Q: What is the target?

A: It is a eukaryotic protein containing a cupin type-2 domain, and the binder is a nanobody. All structures and binding outcomes here are computed predictions, not measurements.

Q: The target's sequence is MHAARFSGQPCLNSGALKSRRRTTFPVEFKVSMNLKIEKWDSRTLGELSRRAMLDKLQREGYNTTVYTFGPGTSFGDHSHPVDKKDAILGGRFLFRMGGEEVILEPGDQLEVPKGKTHYAECVGSEPVTFVDASKQSIL

The starting nanobody is DVQLQASGGGSVQAGGSLRLSCVASQNILSFLQMGWYRQVPGSQRERVALIYKGETYPAGSVEGRFTISRDNAKNSIYLQMNNLKPEDSAVYYCRALSDNSYWGQGTQVTVSS

This is the structural model for those sequences.
Amino acid sequence: MHAARFSGQPCLNSGALKSRRRTTFPVEFKVSMNLKIEKWDSRTLGELSRRAMLDKLQREGYNTTVYTFGPGTSFGDHSHPVDKKDAILGGRFLFRMGGEEVILEPGDQLEVPKGKTHYAECVGSEPVTFVDASKQSIL
Amino acid sequence: DVQLQASGGGSVQAGGSLRLSCVASQNILSFLQMGWYRQVPGSQRERVALIYKGETYPAGSVEGRFTISRDNAKNSIYLQMNNLKPEDSAVYYCRALSDNSYWGQGTQVTVSS
């Protein structure tokens, strides 16, 4: 059993709104029925950058917070009462949910449904920088 | 359907070595990632080592001792396990990821002191 030992803030933002249906093609990959990953489409969105990713997620209605964690940081099995997205800006973020496990790379945007138990870990030799995006009803 | 055939398990004394093999039924270049996992009865399956876009990601507990590799011509990945310890005893599974996650049947590794 891989319970969290790190007391960091693995999913800090809360929000109420579901993520929108993805419309970006052809770079979108669905890894499995349990993992829905959108790739960064530079032809539509321009070069990947923190500003560009934040702008995209905010246009989709998310509250966003950027985190950076060093290699080996892990976030044990947990869930949230809100729909979220984790969007990678740097490093390699290993993610496990619904029995599926995948490494996310910069530009990848993973949907995390409310109530779904998941695990995450910073792998490789570089720090992971990601956007923790959650829907929040302010409209 | 993707089929994965794992082999190479067995019994070995502590400090010894084993090499696991996993042969895929299709071209392994079509997978997003592949890797090895292990499971001790009563525990969750844990990552041992992954290979992703030519880069390797060993778990901390095996770093420096286990090496994942792949041979595209043989549609195979391998796990070279050196300096084996009793805590490495487990059933080892290979996994390939594409549109779904595909798992091989396990191969038992038993390390005795």
């Amino acid at each position: 059993m891989h319970a969290a030992r790190f007391s960091g803030q693995p999913c800090l933002n809360s929000g109420a709104l579901k993520s929108r249906r993805r419309t970006t093609f052809p770079v979108e990959f669905k890894v499995s029925m349990n993992l829905k990953i959108e790739k960064w489409d530079s032809r539509t969105l321009g070069e990947l950058s923190r500003r560009a990713m934040l702008d995209k997620l905010q246009r989709e209605g998310y509250n966003t917070t950027v985190y950076t964690f060093g290699p080996g940081t892990s976030f044990g099995d947990h869930s949230h009462p809100v729909d979220k997205k984790d969007a990678i800006l740097g490093g390699r973020f290993l993610f496990r949910m619904g029995g599926e496990e995948v490494i996310l790379e910069p530009g990848d945007q993973l949907e995390v449904p409310k109530g779904k138990t998941h695990y995450a870990e910073c792998v490789g030799s570089e720090p992971v920088t990601f956007v923790d995006a959650s829907k929040q009803s302010i409209l | 359907d993707v089929q994965l055939q794992a082999s190479g398990g067995g019994s070995v004394q502590a400090g010894g070595s084993l090499r696991l093999s996993c042969v895929a039924s299709q071209n392994i270049l079509s997978f997003l990632q592949m890797g090895w996992y292990r499971q001790v009865p009563g525990s969750q399956r844990e990552r041992v080592a992954l290979i992703y876009k030519g880069e390797t990601y060993p778990a901390g507990s095996v770093e420096g001792r286990f090496t994942i590799s792949r041979d595209n011509a043989k549609n195979s990945i391998y796990l070279q396990m050196n300096n084996l310890k009793p805590e490495d005893s487990a059933v080892y599974y290979c996994r390939a990821l594409s549109d779904n996650s595909y798992w091989g049947q396990g191969t038992q590794v038993t390390v005795s002191s």

Where does it sit?

A: Numbering each chain sequentially, without an antibody scheme, it lies along the target's stretch from Glu100 to Glu105, where acidic side chains flank the hydrophobic Val102 and Ile103. The target's Arg92, Leu94, Glu121 and Val123 adjoin it.

Q: Tell me if L32R compromises binding.

A: It doesn't; it is predicted to strengthen it. The binder's Leu32, in CDR1, has no lasting contact. In a shifted pose, arginine forms a salt bridge with the target's Asp108, hydrogen-bonds to the Ile103 backbone and rests against Val102. These gains apparently outweigh the nearby positive charge of the target's Lys39. This design becomes the template, the best so far, on which further mutations are made.

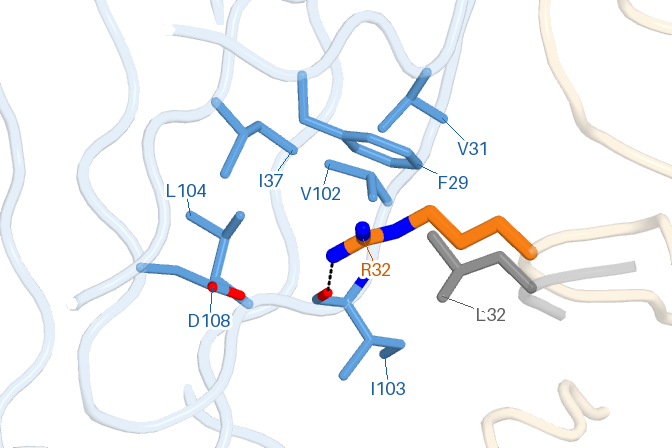
L32R near the target's Val102, Ile103 and Asp108, with the old side chain gray, the new one orange and target residues blue. Each close-up shows one of several predicted models, with close polar atoms joined by dashes; the text follows the consensus of the predictions, so the two can differ.

Q: Could Y57R weaken the interaction with the target?

A: Yes, it likely weakens it greatly. The binder's Tyr57, in CDR2, covers the target's Arg92, Ile103, Val123 and Gly124, and hydrogen-bonds to Arg92. The variant has no reliable pose, but replacing a flat ring with a positive charge beside Arg92 is a plausible cause.

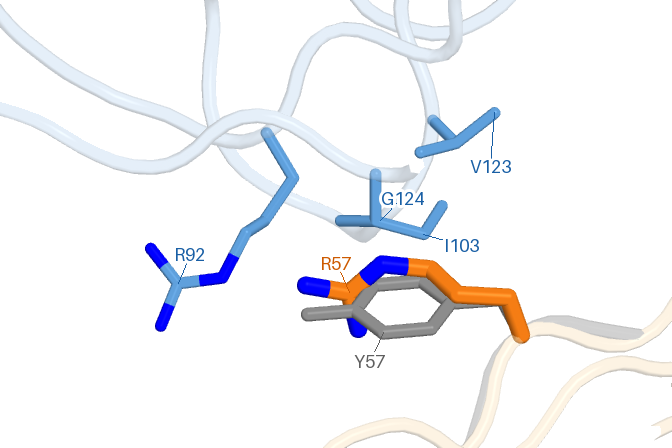
Y57R laid onto the template's pose, by the target's Arg92, Ile103 and Val123.

Q: Would R32K, Y52F and L97T together leave the binder binding any differently from the template?

A: Yes, far more weakly, by prediction. They replace the binder's Arg32, remove the hydroxyl from Tyr52, which lies against the target's Ile103 and Glu105, and shorten Leu97, a CDR3 residue only grazing the target. No dependable pose emerges, and no single mutation can be blamed.

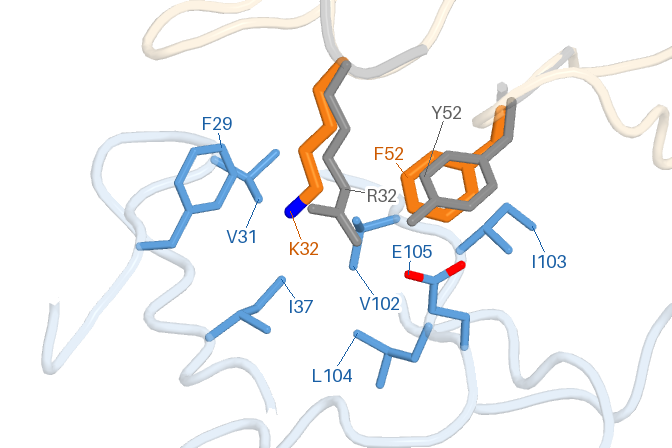
R32K and Y52F laid onto the template's pose, near the target's Val102, Ile103 and Glu105.

Q: What's the verdict on R32K alone?

A: Unfavourable, with much weaker predicted binding. The pose moves, and lysine loses arginine's links to the target's Asp108, Ile103 and Val102 while remaining near Lys39. Positive charge seems insufficient: arginine's longer reach and forked, hydrogen-bonding tip probably matter.

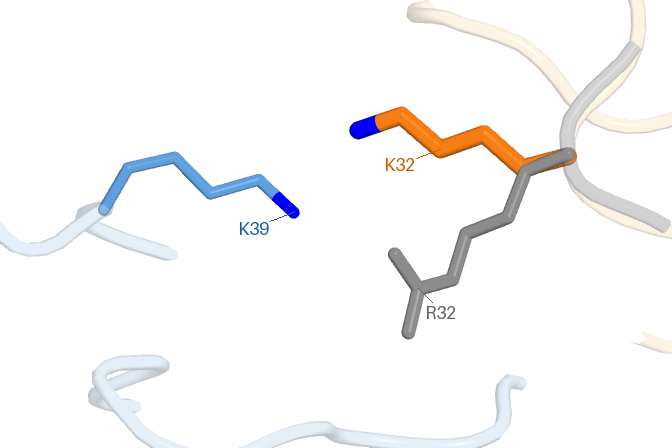
R32K by the target's Lys39, with the old binder laid onto the new pose.

Q: Predict the outcome of D99V on complex formation.

A: It is predicted to leave complex formation essentially unaffected. Although the pose shifts, this CDR3 residue keeps its backbone-to-backbone hydrogen bond with the target's Met33, which either side chain allows. The template keeps Asp99.

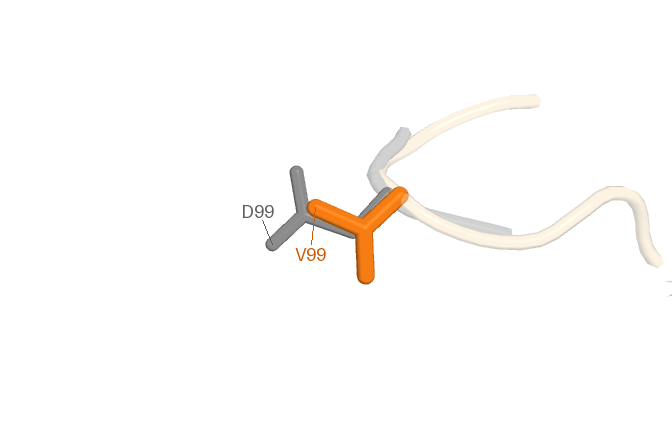
D99V, with the old binder laid onto the new pose and no target residue close enough to draw.

Q: Does the Q33L, L97E, S101T variant weaken or strengthen the association?

A: It weakens it in the model. The binder's Gln33, in CDR1, hydrogen-bonds to the target's backbone at Glu101 and Ile103, which leucine's side chain cannot do. In CDR3, Glu97 and Thr101 gain backbone hydrogen bonds to the target's Glu101 and Gly99 respectively, but Glu97 brings negative charge beside the target's Glu100 and Glu101. The binder also moves, and its Arg32 loses its salt bridge. The mutations' separate effects are unresolved.

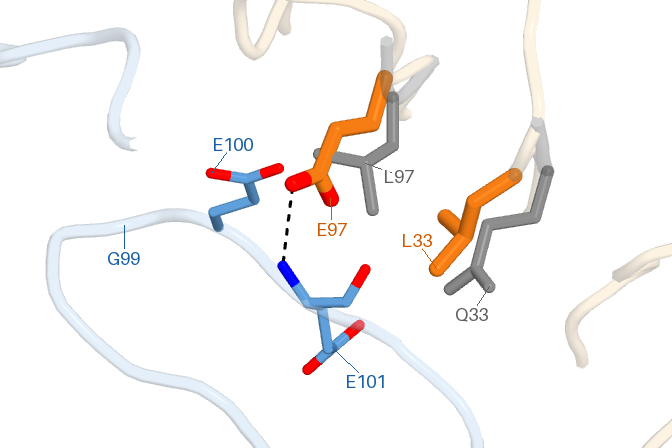
L97E and Q33L near the target's Glu100 and Glu101, with the old binder laid onto the new pose.

Q: Tell me if R32K, Y57F and S101T together compromise binding.

A: Yes, predicted binding is badly compromised. The binder's Phe57 keeps the ring's packing without the hydrogen bond to the target's Arg92, and Thr101 gains one to the target's Glu100. Lys32 holds no stable contact in the altered pose. Since R32K is so costly alone, it could account for the loss.

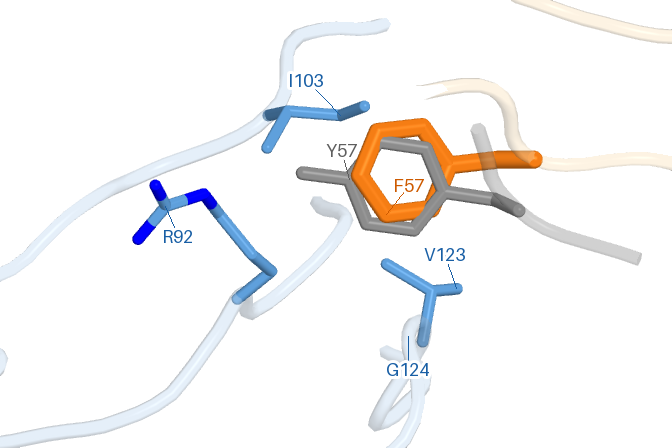
Y57F against the target's Arg92, Ile103, Val123 and Gly124.

Q: Could Y57Q, R95Y and L97K weaken the interaction?

A: Yes, they likely weaken it severely. The binder gives up Tyr57's ring and the salt bridge from Arg95, in CDR3, to the target's Glu100, while changing the peripheral Leu97. Either loss might matter, but the variant cannot be placed with confidence.

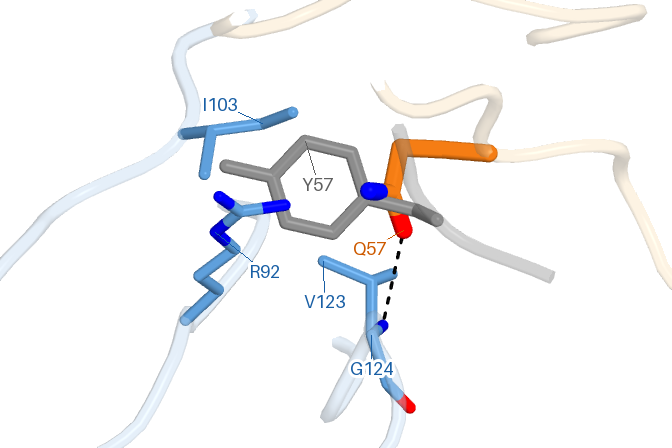
Y57Q near the target's Arg92, Ile103 and Val123.

Q: Would R95K leave the binder binding any differently?

A: Yes, it is predicted to bind more strongly. Lysine preserves the salt bridge to the target's Glu100. Meanwhile, the binder's framework Arg47 settles against the target's Glu101, and its Ser101 hydrogen-bonds to the target's Glu100. The smaller lysine may give these residues room. This is the new template.

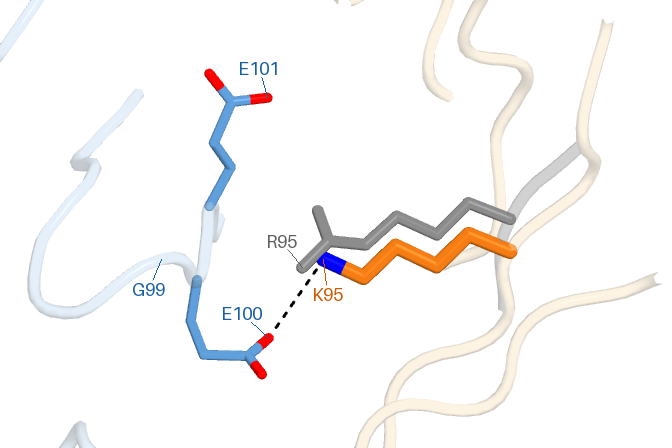
R95K beside the target's Gly99, Glu100 and Glu101.

Q: What's the verdict on R32K in this template?

A: Unfavourable, with far weaker binding expected. The pose changes, and lysine keeps none of arginine's contacts, including the bridge to the target's Asp108. The same swap thus has opposite predicted effects at binder positions 32 and 95.

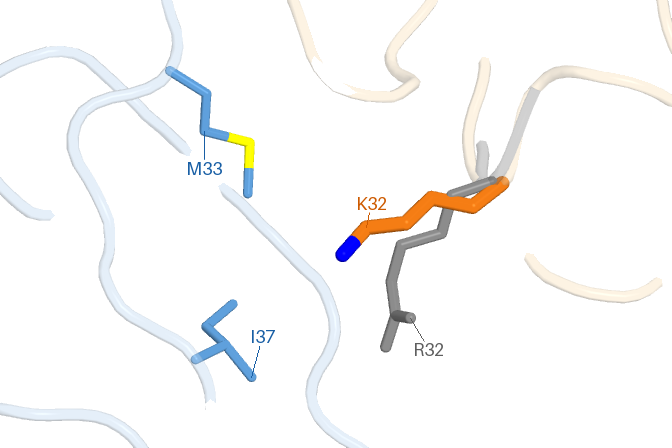
R32K near the target's Met33 and Ile37, with the old binder laid onto the new pose.

Q: Predict the outcome of Y52R on complex formation.

A: Complex formation is predicted to be disfavoured. The binder's Tyr52, in CDR2, lies against the target's Ile103 and Glu105 and hydrogen-bonds to the latter. Arginine still touches Ile103 and forms a salt bridge with Glu105, but no longer packs against it. The shifted pose adds contacts with the target's Phe29, Lys30 and Ser32, yet these apparently cannot make up for the ring's fit.

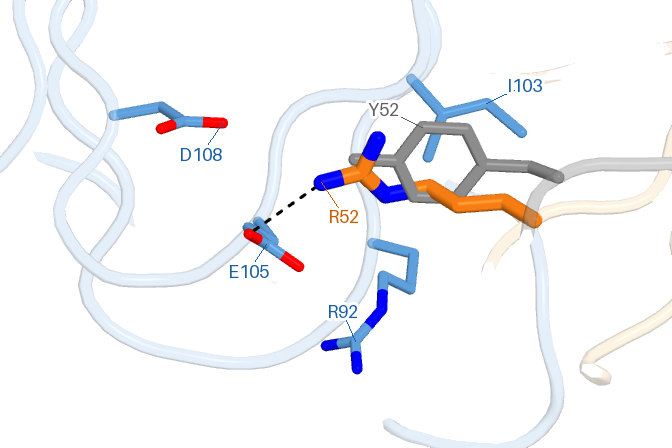
Y52R among the target's Arg92, Ile103 and Glu105.

Q: Does the Q33I variant weaken or strengthen the association?

A: It weakens it sharply, by prediction. Isoleucine touches the target's Val102 but cannot reproduce glutamine's hydrogen bonds to the Glu101 and Ile103 backbone. As the pose slips, the binder's Arg32 loses its own backbone bond. The amide probably holds CDR1 in register with the target strand.

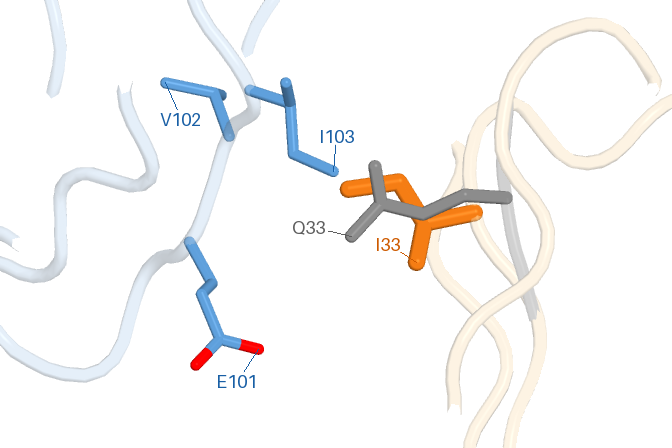
Q33I by the target's Glu101, Val102 and Ile103, with the old binder laid onto the new pose.

Q: Tell me if L50S, Y57F and S98D together compromise binding.

A: Yes, modelled binding falls steeply. The binder's Leu50, in CDR2, rests on the target's Ile103, which serine hardly reaches. Phe57 retains tyrosine's packing, and position 98, in CDR3, only brushes the target before and after. Lost hydrophobic cover of Ile103 is a plausible cause, though L50S is not isolated.

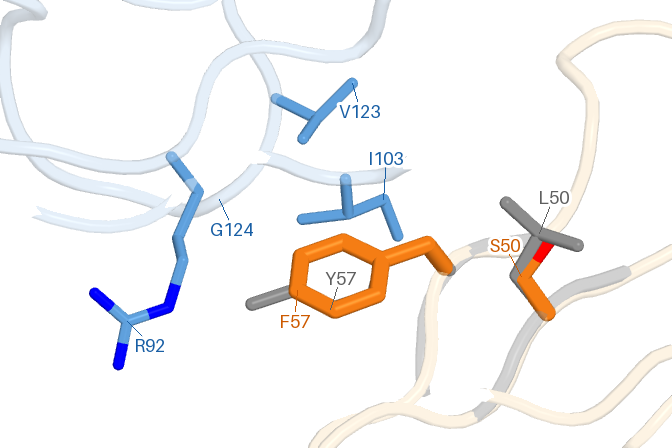
Y57F and L50S around the target's Ile103, Arg92 and Val123, with the old binder laid onto the new pose.

Q: Could K53R, L97I and S101Q weaken the interaction?

A: Unlikely; they should strengthen it. In CDR2, Arg53 keeps lysine's salt bridge to the target's Glu105 and adds packing there. In a shifted pose, Ile97 meets the target's Met33, where leucine met Val102. Gln101 retains serine's hydrogen bond to the target's Glu100, bonds to the backbone of Val31 and Ser32, and nestles against Val31, Met33 and Glu100. The binder's Asn100 and Trp103 also reach the target's Lys30 and Phe29, respectively, although Lys95 loses its salt bridge. The broader interface probably explains the gain, and all three mutations enter the template with the credit shared.

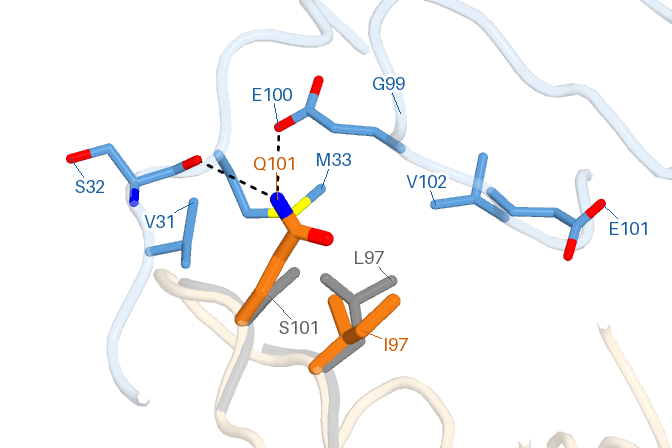
S101Q and L97I near the target's Val31, Ser32, Met33 and Glu100, with the old binder laid onto the new pose.

Q: Would Q101Y leave the binder binding any differently?

A: Yes, it is expected to bind much more weakly. The pose shifts, and tyrosine retains only packing on the target's Glu100, losing glutamine's hydrogen bonds and its contacts with Val31 through Met33. The rigid ring seems too bulky for this spot.

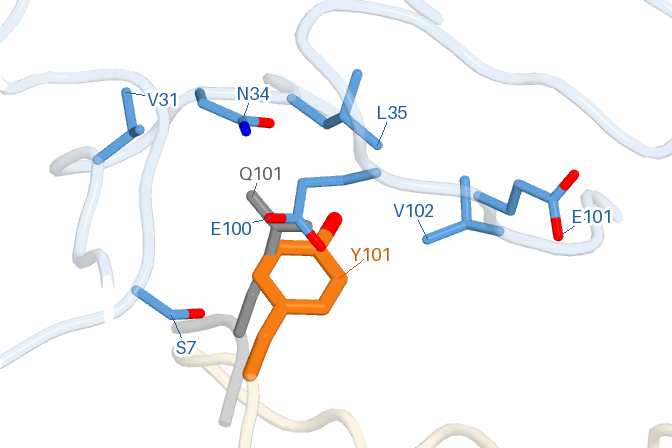
Q101Y near the target's Val31 and Glu100.

Q: What's the verdict on Y52D?

A: Unfavourable, with a large drop in predicted binding. Aspartate gives up tyrosine's packing on the target's Ile103 and faces Glu105 with like charge instead of a hydrogen bond. The binder shifts, and its Gln33 loses a backbone bond. Repulsion may explain why this costs more than arginine did here.

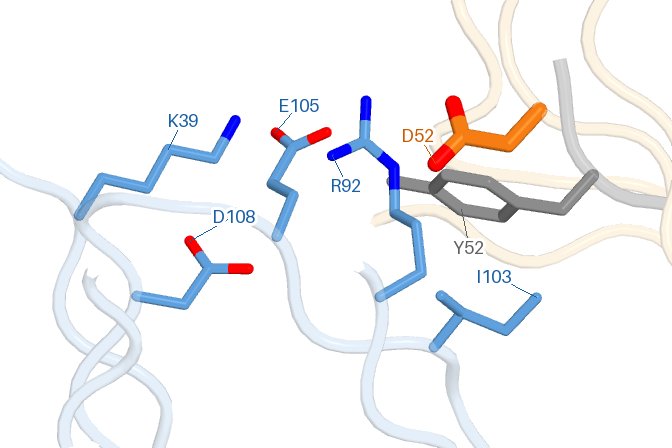
Y52D near the target's Ile103 and Glu105.

Q: Predict the outcome of Y102R on complex formation.

A: Complex formation is predicted to be strongly disfavoured. The binder's Tyr102, in CDR3, lies against the target's Lys30. Arginine replaces that packing with a like charge, probably pushing the loop away: the pose moves, and the binder's Gln101 loses its bond to the target's Ser32 backbone.

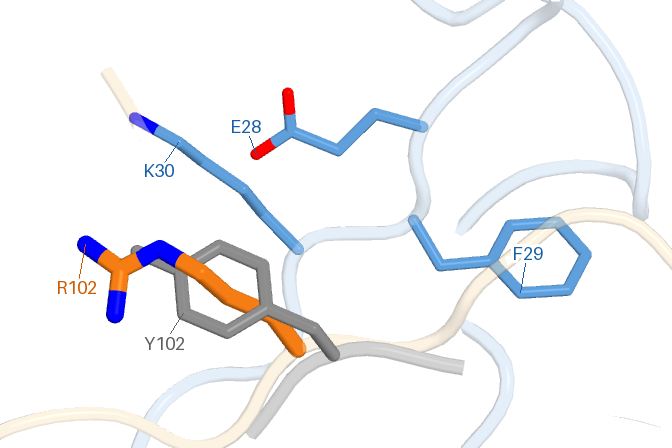
Y102R beside the target's Glu28, Phe29 and Lys30.

Q: Which design comes out best overall?

A: The template carrying L32R, K53R, R95K, L97I and S101Q. It is predicted to bind far better than the start, with a confidently modelled interface.

Its sequence is DVQLQASGGGSVQAGGSLRLSCVASQNILSFRQMGWYRQVPGSQRERVALIYRGETYPAGSVEGRFTISRDNAKNSIYLQMNNLKPEDSAVYYCKAISDNQYWGQGTQVTVSS

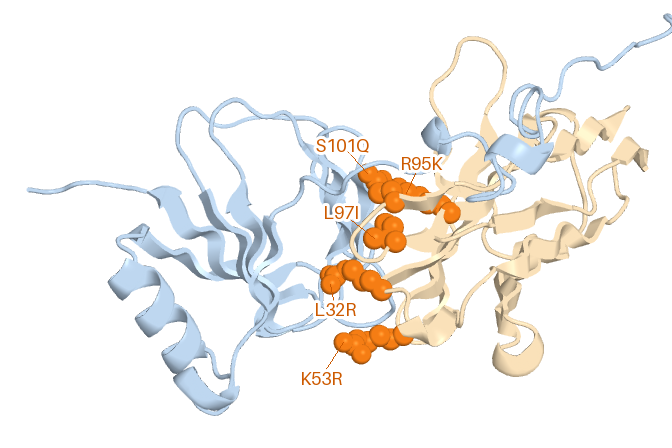
The final complex, with the target pale blue, the binder pale orange and side chains that differ from the start as orange spheres.

Q: What does this target want from a binder?

A: The predictions favour hydrogen bonds to its exposed backbone, from arginine at binder position 32, which also reaches the target's Asp108, and glutamine at 33. They favour covering the target's Ile103 with the binder's Tyr52, Tyr57 and probably Leu50. Toward the target's Phe29 to Met33, they favour glutamine at binder position 101 and tyrosine at 102. Lysine is preferred over arginine at binder position 95, while Arg53 and Ile97 are supported only in combination with Gln101.

In the binder, they argue against lysine at 32, a hydrophobic residue at 33, tyrosine at 101 and trading the contacting rings for charges, especially charges matching the target's nearby Arg92, Glu105 or Lys30.